User: The target is a DoxX family membrane protein from a Chloroflexota bacterium.

Target sequence: MALTQHLVVRTARLALAGVWLHQGLWAKILDRDPSHREIVGRLPGMSPGRARDVTIAIGVGEVAMAAWIVSGFKPRTCAAAQTALMAGFNAGALTFARDELTSPRRLLMRNAGITALAWLAAWR

Starting minibinder: SEAKLDDKIIEIIKILVTSEDKEIGQEKALKVVKKFRKELEKFVKNGLITEADMELLVSIILFQVYFT

Structure prediction before any mutation:
């Protein structure tokens, strides 16, 4: 593997792992960004306690995603999973919590960037 | 060396995850991005990667910092 390709793949994997770990652990599990559980609370049938539990479960899944990315196992499958998770989270937020979205442009840029990095991390 | 590059990325992750204030964490992480770039400049000086390669790698880490 050429040195440039190796460095790009390795850097993209670590950067993505950091993004998912921060979202899962810092923002959701540790509740350092309560907007996430507030968005979950907008889903049908939610109470504040249930919203908190679901947010923690989502956060655990995001930490697991970070571990999957670092492992390098099936990187194209991993990129597809990241894309699907973001699509699902965005669809839910747009359907049930549209008024809490502060910046559509930032959301689109973030999604595009994560998608680009996910497929760079899968670059052979 | 590549280990020094990894060390900088891991340091950025630790700062972002452990800082209670997101903006303070970003400020501290940006200082480490400068160190990451300086390590890459050694690779460019030695002809191992191009300036464009370095800018791509720095952009990846900047995305990590700003879009976390």
């Amino acid at each position: 593997m050429a040195l440039t390709q190796h460095l790009v793949v390795r850097t993209a994997r670590l950067a993505l792992a950091g993004v998912w770990l921060h979202q899962g652990l810092w923002a959701k599990i540790l509740d350092r960004d309560p907007s996430h559980r507030e968005i979950v609370g907008r889903l049908p049938g939610m109470s504040p306690g249930r919203a908190r539990d679901v947010t923690i479960a989502i956060g655990v899944g995001e930490v697991a995603m970070a571990a999957w990315i670092v492992s390098g196992f099936k990187p194209r499958t991993c990129a597809a999973a990241q894309t699907a998770l973001m699509a699902g989270f965005n669809a839910g937020a747009l359907t049930f919590a549209r008024d809490e979205l502060t910046s559509p442009r930032r959301l689109l840029m973030r999604n595009a960037g994560i998608t680009a990095l996910a497929w760079l991390a899968a670059w052979r | 060396s590549e280990a020094k590059l990894d060390d900088k990325i891991i340091e950025i992750i630790k700062i972002l995850v452990t800082s209670e204030d997101k903006e303070i964490g970003q400020e501290k992480a940006l200082k480490v991005v400068k160190k990451f770039r300086k390590e890459l400049e050694k690779f460019v000086k030695n002809g191992l990667i191009t300036e464009a390669d370095m800018e791509l790698l720095v952009s990846i880490i900047l995305f990590q910092v700003y879009f976390t």

Reply: The structures and effects described here are computed predictions, not measurements, and real binding may differ.

User: The first candidate changes binder Ser19 to Thr and Gln64 to Met. Is it a better binder than the starting design?

Reply: Yes, it's predicted to be better, and it becomes the reference. Thr19 keeps serine's backbone hydrogen bond with target Trp26. In the third helix, Gln64 touched target Ala15, while Met64 also reaches target Val19, as binder Thr68 now does. Nonpolar methionine plausibly suits this greasy patch, though either replacement could be responsible.

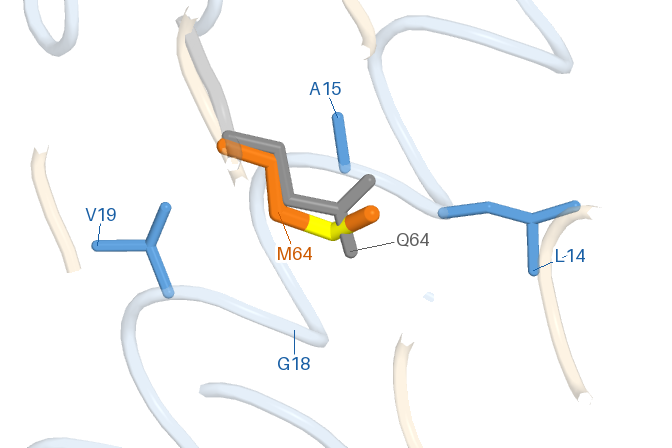
Gln64 to Met near target Ala15 and Val19, with the old side chain gray, the new one orange and target residues blue. In every panel, a dashed line is a polar contact in that particular model; the description keeps to bonds found in a majority of the models.

User: Would Leu56 to Pro with Tyr66 to Phe tighten or loosen the grip?

Reply: Loosen it greatly, the model suggests, with no reliable pose emerging. Leu56 only grazed target Val8, and Tyr66 made a backbone hydrogen bond with target Arg106. Proline may disrupt the third helix, which holds both positions, but its effect isn't isolated.

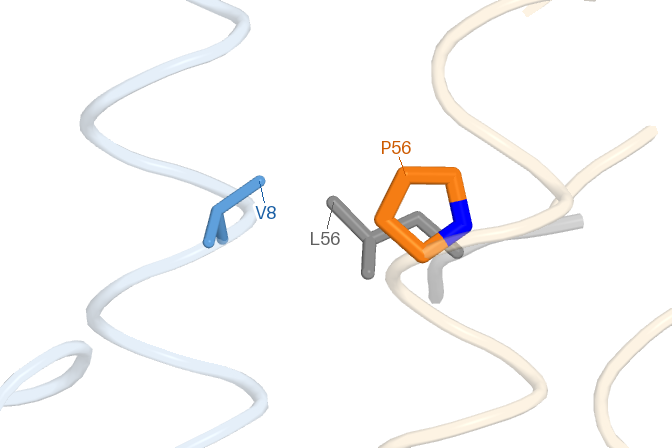
Leu56 to Pro beside target Val8.

User: Gain, loss or no change from Thr68 to Ser?

Reply: A predicted gain, so this candidate is the new reference. The binder's last residue rests against target Val19 and His22 both before and after losing its methyl group. A smaller side chain may fit more easily, but the contacts don't explain the improvement.

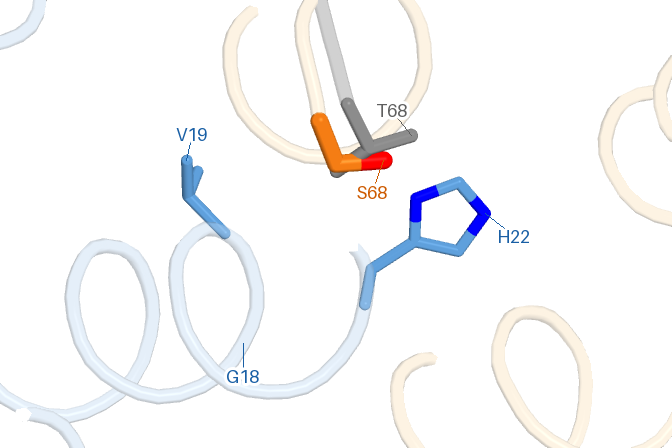
Thr68 to Ser near target Gly18, Val19 and His22.

User: Does Ile49 to Gly with Ser68 to Ile make a better binder?

Reply: No, a much poorer one in the prediction. Gly49, in a loop, loses isoleucine's contact with target Leu3, and Ile68 keeps target His22 but loses Val19. Binder Phe43 also leaves target Leu7, although Leu56 gains Val8. Lost hydrophobic packing, added bulk at the tail, or both could be to blame.

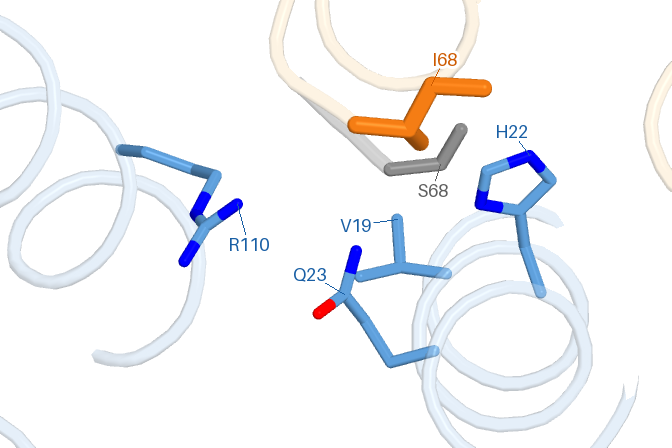
Ser68 to Ile near target Val19, His22, Gln23 and Arg110.

User: What would Glu2 to Gln with Glu20 to Asp do to the grip?

Reply: It's expected to loosen sharply, and the binder can't be placed with confidence. In the first helix, Glu2 hydrogen-bonded to target His6 and touched Leu7. The loop residue Glu20 formed a salt bridge with target Arg32. Shorter aspartate might not reach that far, but the two effects can't be separated.

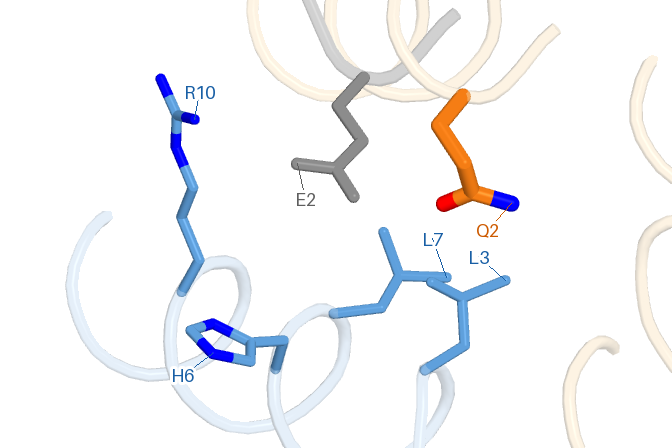
Glu2 to Gln near target Leu3, His6, Leu7 and Arg10.

User: Is Asp53 to Glu with Met64 to Tyr a gain or a loss?

Reply: A large computed loss. Glu53 preserves the hydrogen bond to target Thr4. Tyr64 covers target Ala15, Gly18 and Val19, as methionine does in the reference, and adds a hydrogen bond to Gly18's backbone, while binder Ser68 loses Val19. The ring may crowd this spot, though the longer acid could also matter.

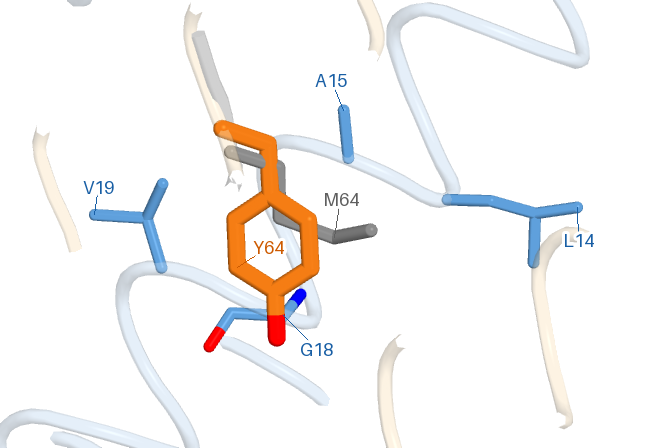
Met64 to Tyr near target Ala15, Gly18 and Val19.

User: Is the Ile61 to Phe candidate better than the reference?

Reply: No, it's predicted to bind far more poorly, and no dependable pose is found. Ile61 sits in the third helix against target Thr11. An aromatic ring probably needs more room than is available there.

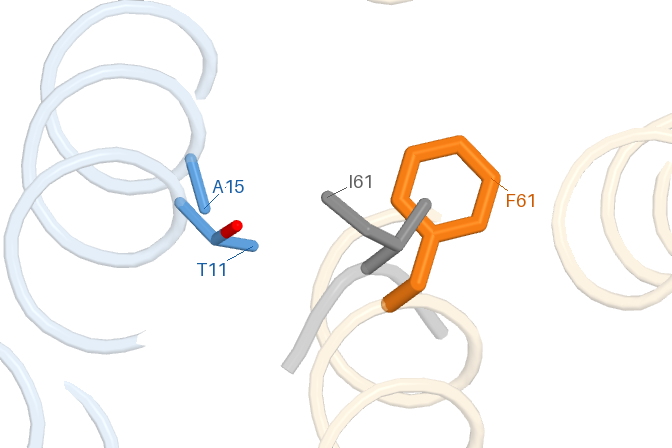
Ile61 to Phe near target Thr11 and Ala15, with the candidate overlaid on the reference's pose.

User: Would Asp6 to Glu tighten or loosen the grip?

Reply: Neither, according to the model, so Asp6 stays. Both acids form a salt bridge from the first helix to target Arg10, while glutamate trades packing against Arg10 for contact with Leu14. With the charge preserved, either length seems acceptable.

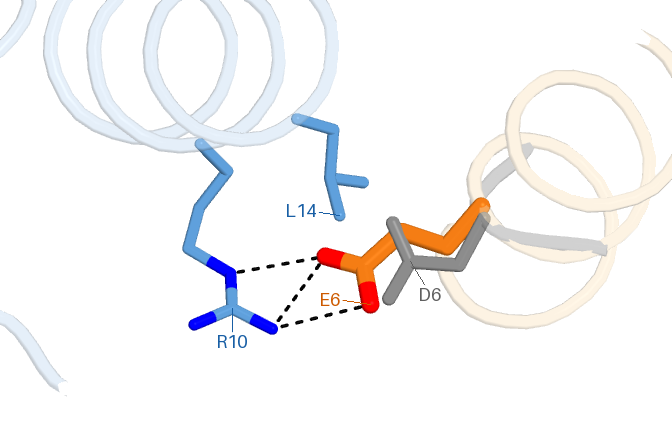
Asp6 to Glu beside target Arg10 and Leu14.

User: Gain, loss or no change from binder Leu16 to Glu?

Reply: A heavy predicted loss. This first-helix leucine only brushed target His22 and Trp26. Glutamate forms a salt bridge with target Arg32, but with the binder docked differently. A new charge pair apparently doesn't make up for the original arrangement.

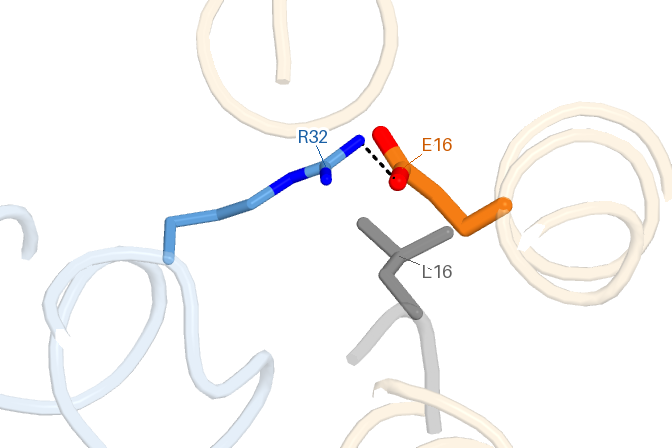
Leu16 to Glu beside target Arg32, with the reference overlaid on the candidate's pose.

User: Does Glu2 to Leu give a better binder?

Reply: No, they're predicted to be on par, and Glu2 is retained. Leucine still touches target Leu7 but cannot hydrogen-bond to His6, and binder Phe43 loses its contact with Leu7. That hydrogen bond therefore looks dispensable, at least with leucine in its place.

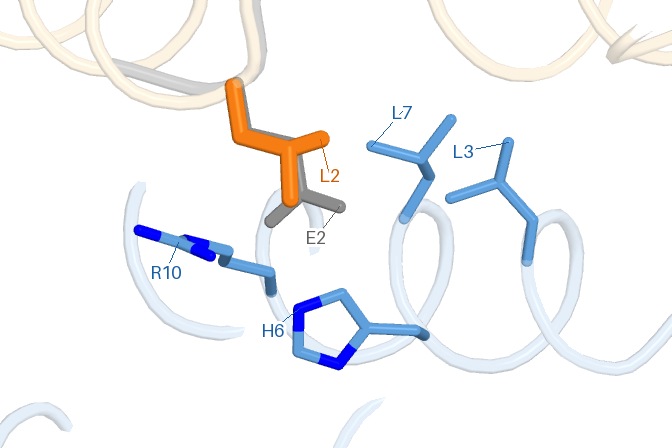
Glu2 to Leu near target Leu3, His6, Leu7 and Arg10.

User: Tighter or looser with Met64 to Glu?

Reply: Looser, in the prediction. Glutamate keeps target Ala15 but gives up Gly18 and Val19. A charged group is probably a poor match for this nonpolar stretch of helix.

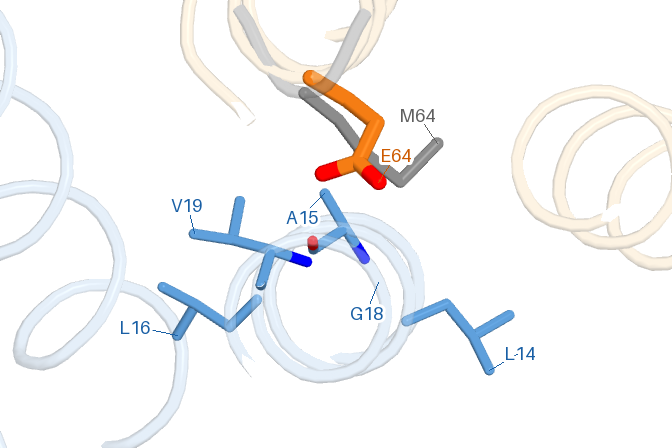
Met64 to Glu near target Ala15, Gly18 and Val19.

User: Any gain or loss from Leu57 to Ile with Met64 to Leu?

Reply: No real change is expected, and the reference stands. Ile57, in the third helix, still lies against target Leu7, Val8 and Thr11. Leu64 still covers Ala15, Gly18 and Val19, and binder Phe63 now touches Val19 too. Similarly sized hydrophobic side chains seem to do the same job, at least as a pair.

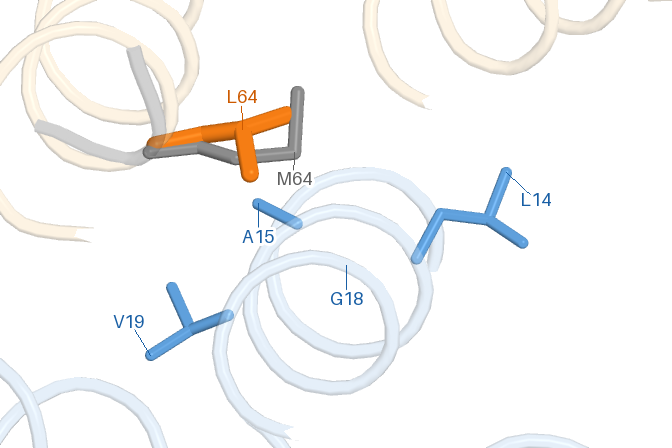
Met64 to Leu near target Ala15, Gly18 and Val19.

User: Is the Ser68 to Tyr version a better binder?

Reply: No, it's modelled as poorer. Tyr68 keeps target His22, loses Val19, and adds Trp26 and a backbone hydrogen bond with Arg110. Binder Phe67 moves from target Arg106 and Met109 toward Val19, Gln23 and Ile114, while Phe63 loses Arg110. The bulky tail seems to displace its well-seated neighbors.

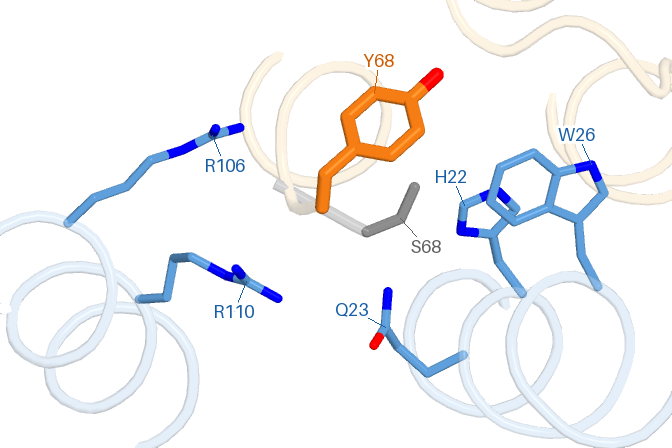
Ser68 to Tyr near target His22, Trp26 and Arg110, with the reference overlaid on the candidate's pose.

User: Would binder Thr19 to Val tighten or loosen the grip?

Reply: Loosen it considerably, by the prediction. The backbone hydrogen bond with target Trp26 disappears and the binder shifts. Its first helix gains contacts with target Ala15 and Val19 but loses those with Leu21 and Leu25, plus the bond to His6. Valine resembles threonine in shape, so the hydroxyl, which serine shares, may help hold this loop in position.

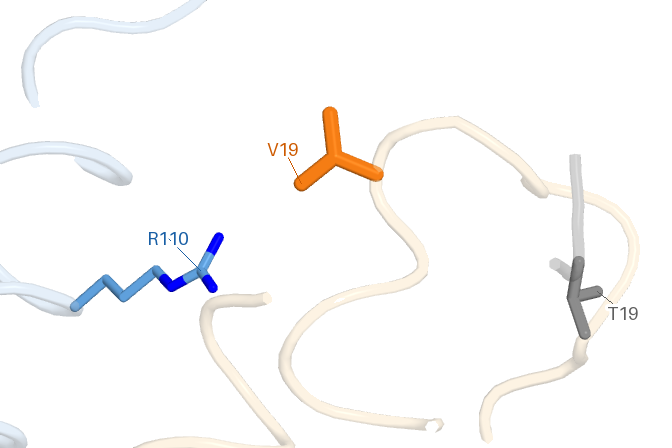
Thr19 to Val with target Arg110, the reference overlaid on the candidate's pose.

User: Gain, loss or no change from Asp53 to Asn?

Reply: Essentially no computed change, so Asp53 remains. Both residues touch target Thr4 and hydrogen-bond to it from the third helix. A neutral partner apparently serves that hydroxyl-bearing residue as well as a charged one.

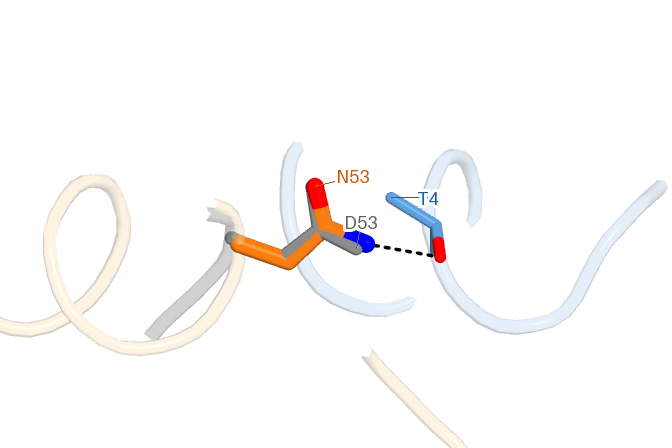
Asp53 to Asn beside target Thr4.

User: Does binder Leu16 to Arg with Phe67 to Leu improve on the reference?

Reply: No, predicted binding is much poorer, and the binder adopts another pose. Leu16 lightly touched target His22 and Trp26, while Phe67 lay against Arg106, Met109 and Arg110, with a backbone hydrogen bond to Arg110. Neither new residue holds a consistent contact. Losing the ring, adding a positive charge near an arginine-rich surface, or both may be responsible.

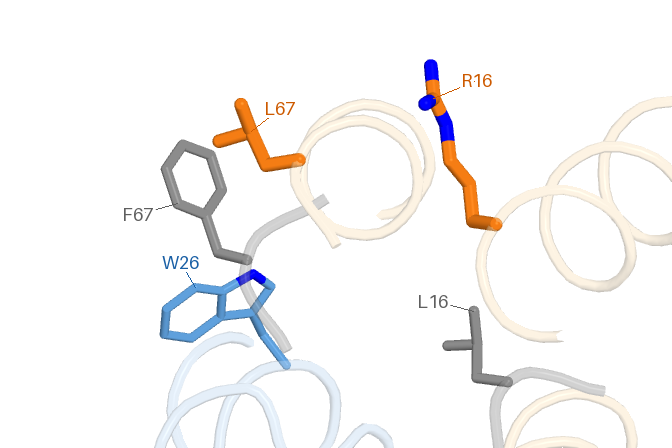
Phe67 to Leu and Leu16 to Arg with target Trp26, the reference overlaid on the candidate's pose.

User: Which design comes out best overall?

Reply: The one carrying Ser19 to Thr, Gln64 to Met and Thr68 to Ser. It's predicted to bind far better than the starting design, with a confidently modelled interface.

Final sequence: SEAKLDDKIIEIIKILVTTEDKEIGQEKALKVVKKFRKELEKFVKNGLITEADMELLVSIILFMVYFS

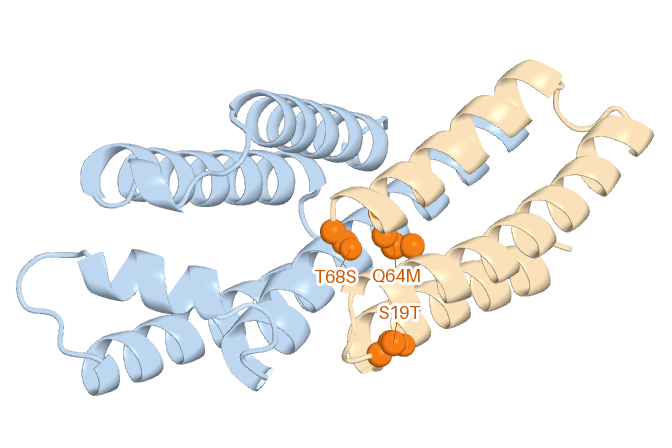
The final complex, with the target pale blue, the binder pale orange and the side chains that differ from the start as orange spheres.

User: What does this target want from a binder?

Reply: The predictions favor hydrophobic side chains along the target's first helix. Binder Phe43 and Ile49 cover target Leu3, while Ile9, Leu57, Ile60 and Ile61 gather around Thr11, and Ile13 and Val17 continue along Gly18, Leu21 and Leu25. Position 64 suits a medium-sized nonpolar residue, methionine or probably leucine, over target Ala15, Gly18 and Val19. Binder Phe63 and Phe67 lie against the target helix running from Arg106 to Leu117.

Among the polar positions, the favored designs have threonine at 19, a small serine at 68, either acid at 6 facing target Arg10, and aspartate or asparagine at 53 facing Thr4. Binder Glu20 pairs with target Arg32, though it is never varied alone, and position 2 accepts leucine as well as glutamate.

The predictions argue against phenylalanine at 61, tyrosine at 68, glutamate at 16 or 64, and valine at 19. Proline at 56, glycine at 49, tyrosine at 64 and leucine at 67 are also suspect, but appear only in paired replacements. An extra hydrogen bond or salt bridge seems to be worth little if it unsettles the existing packing.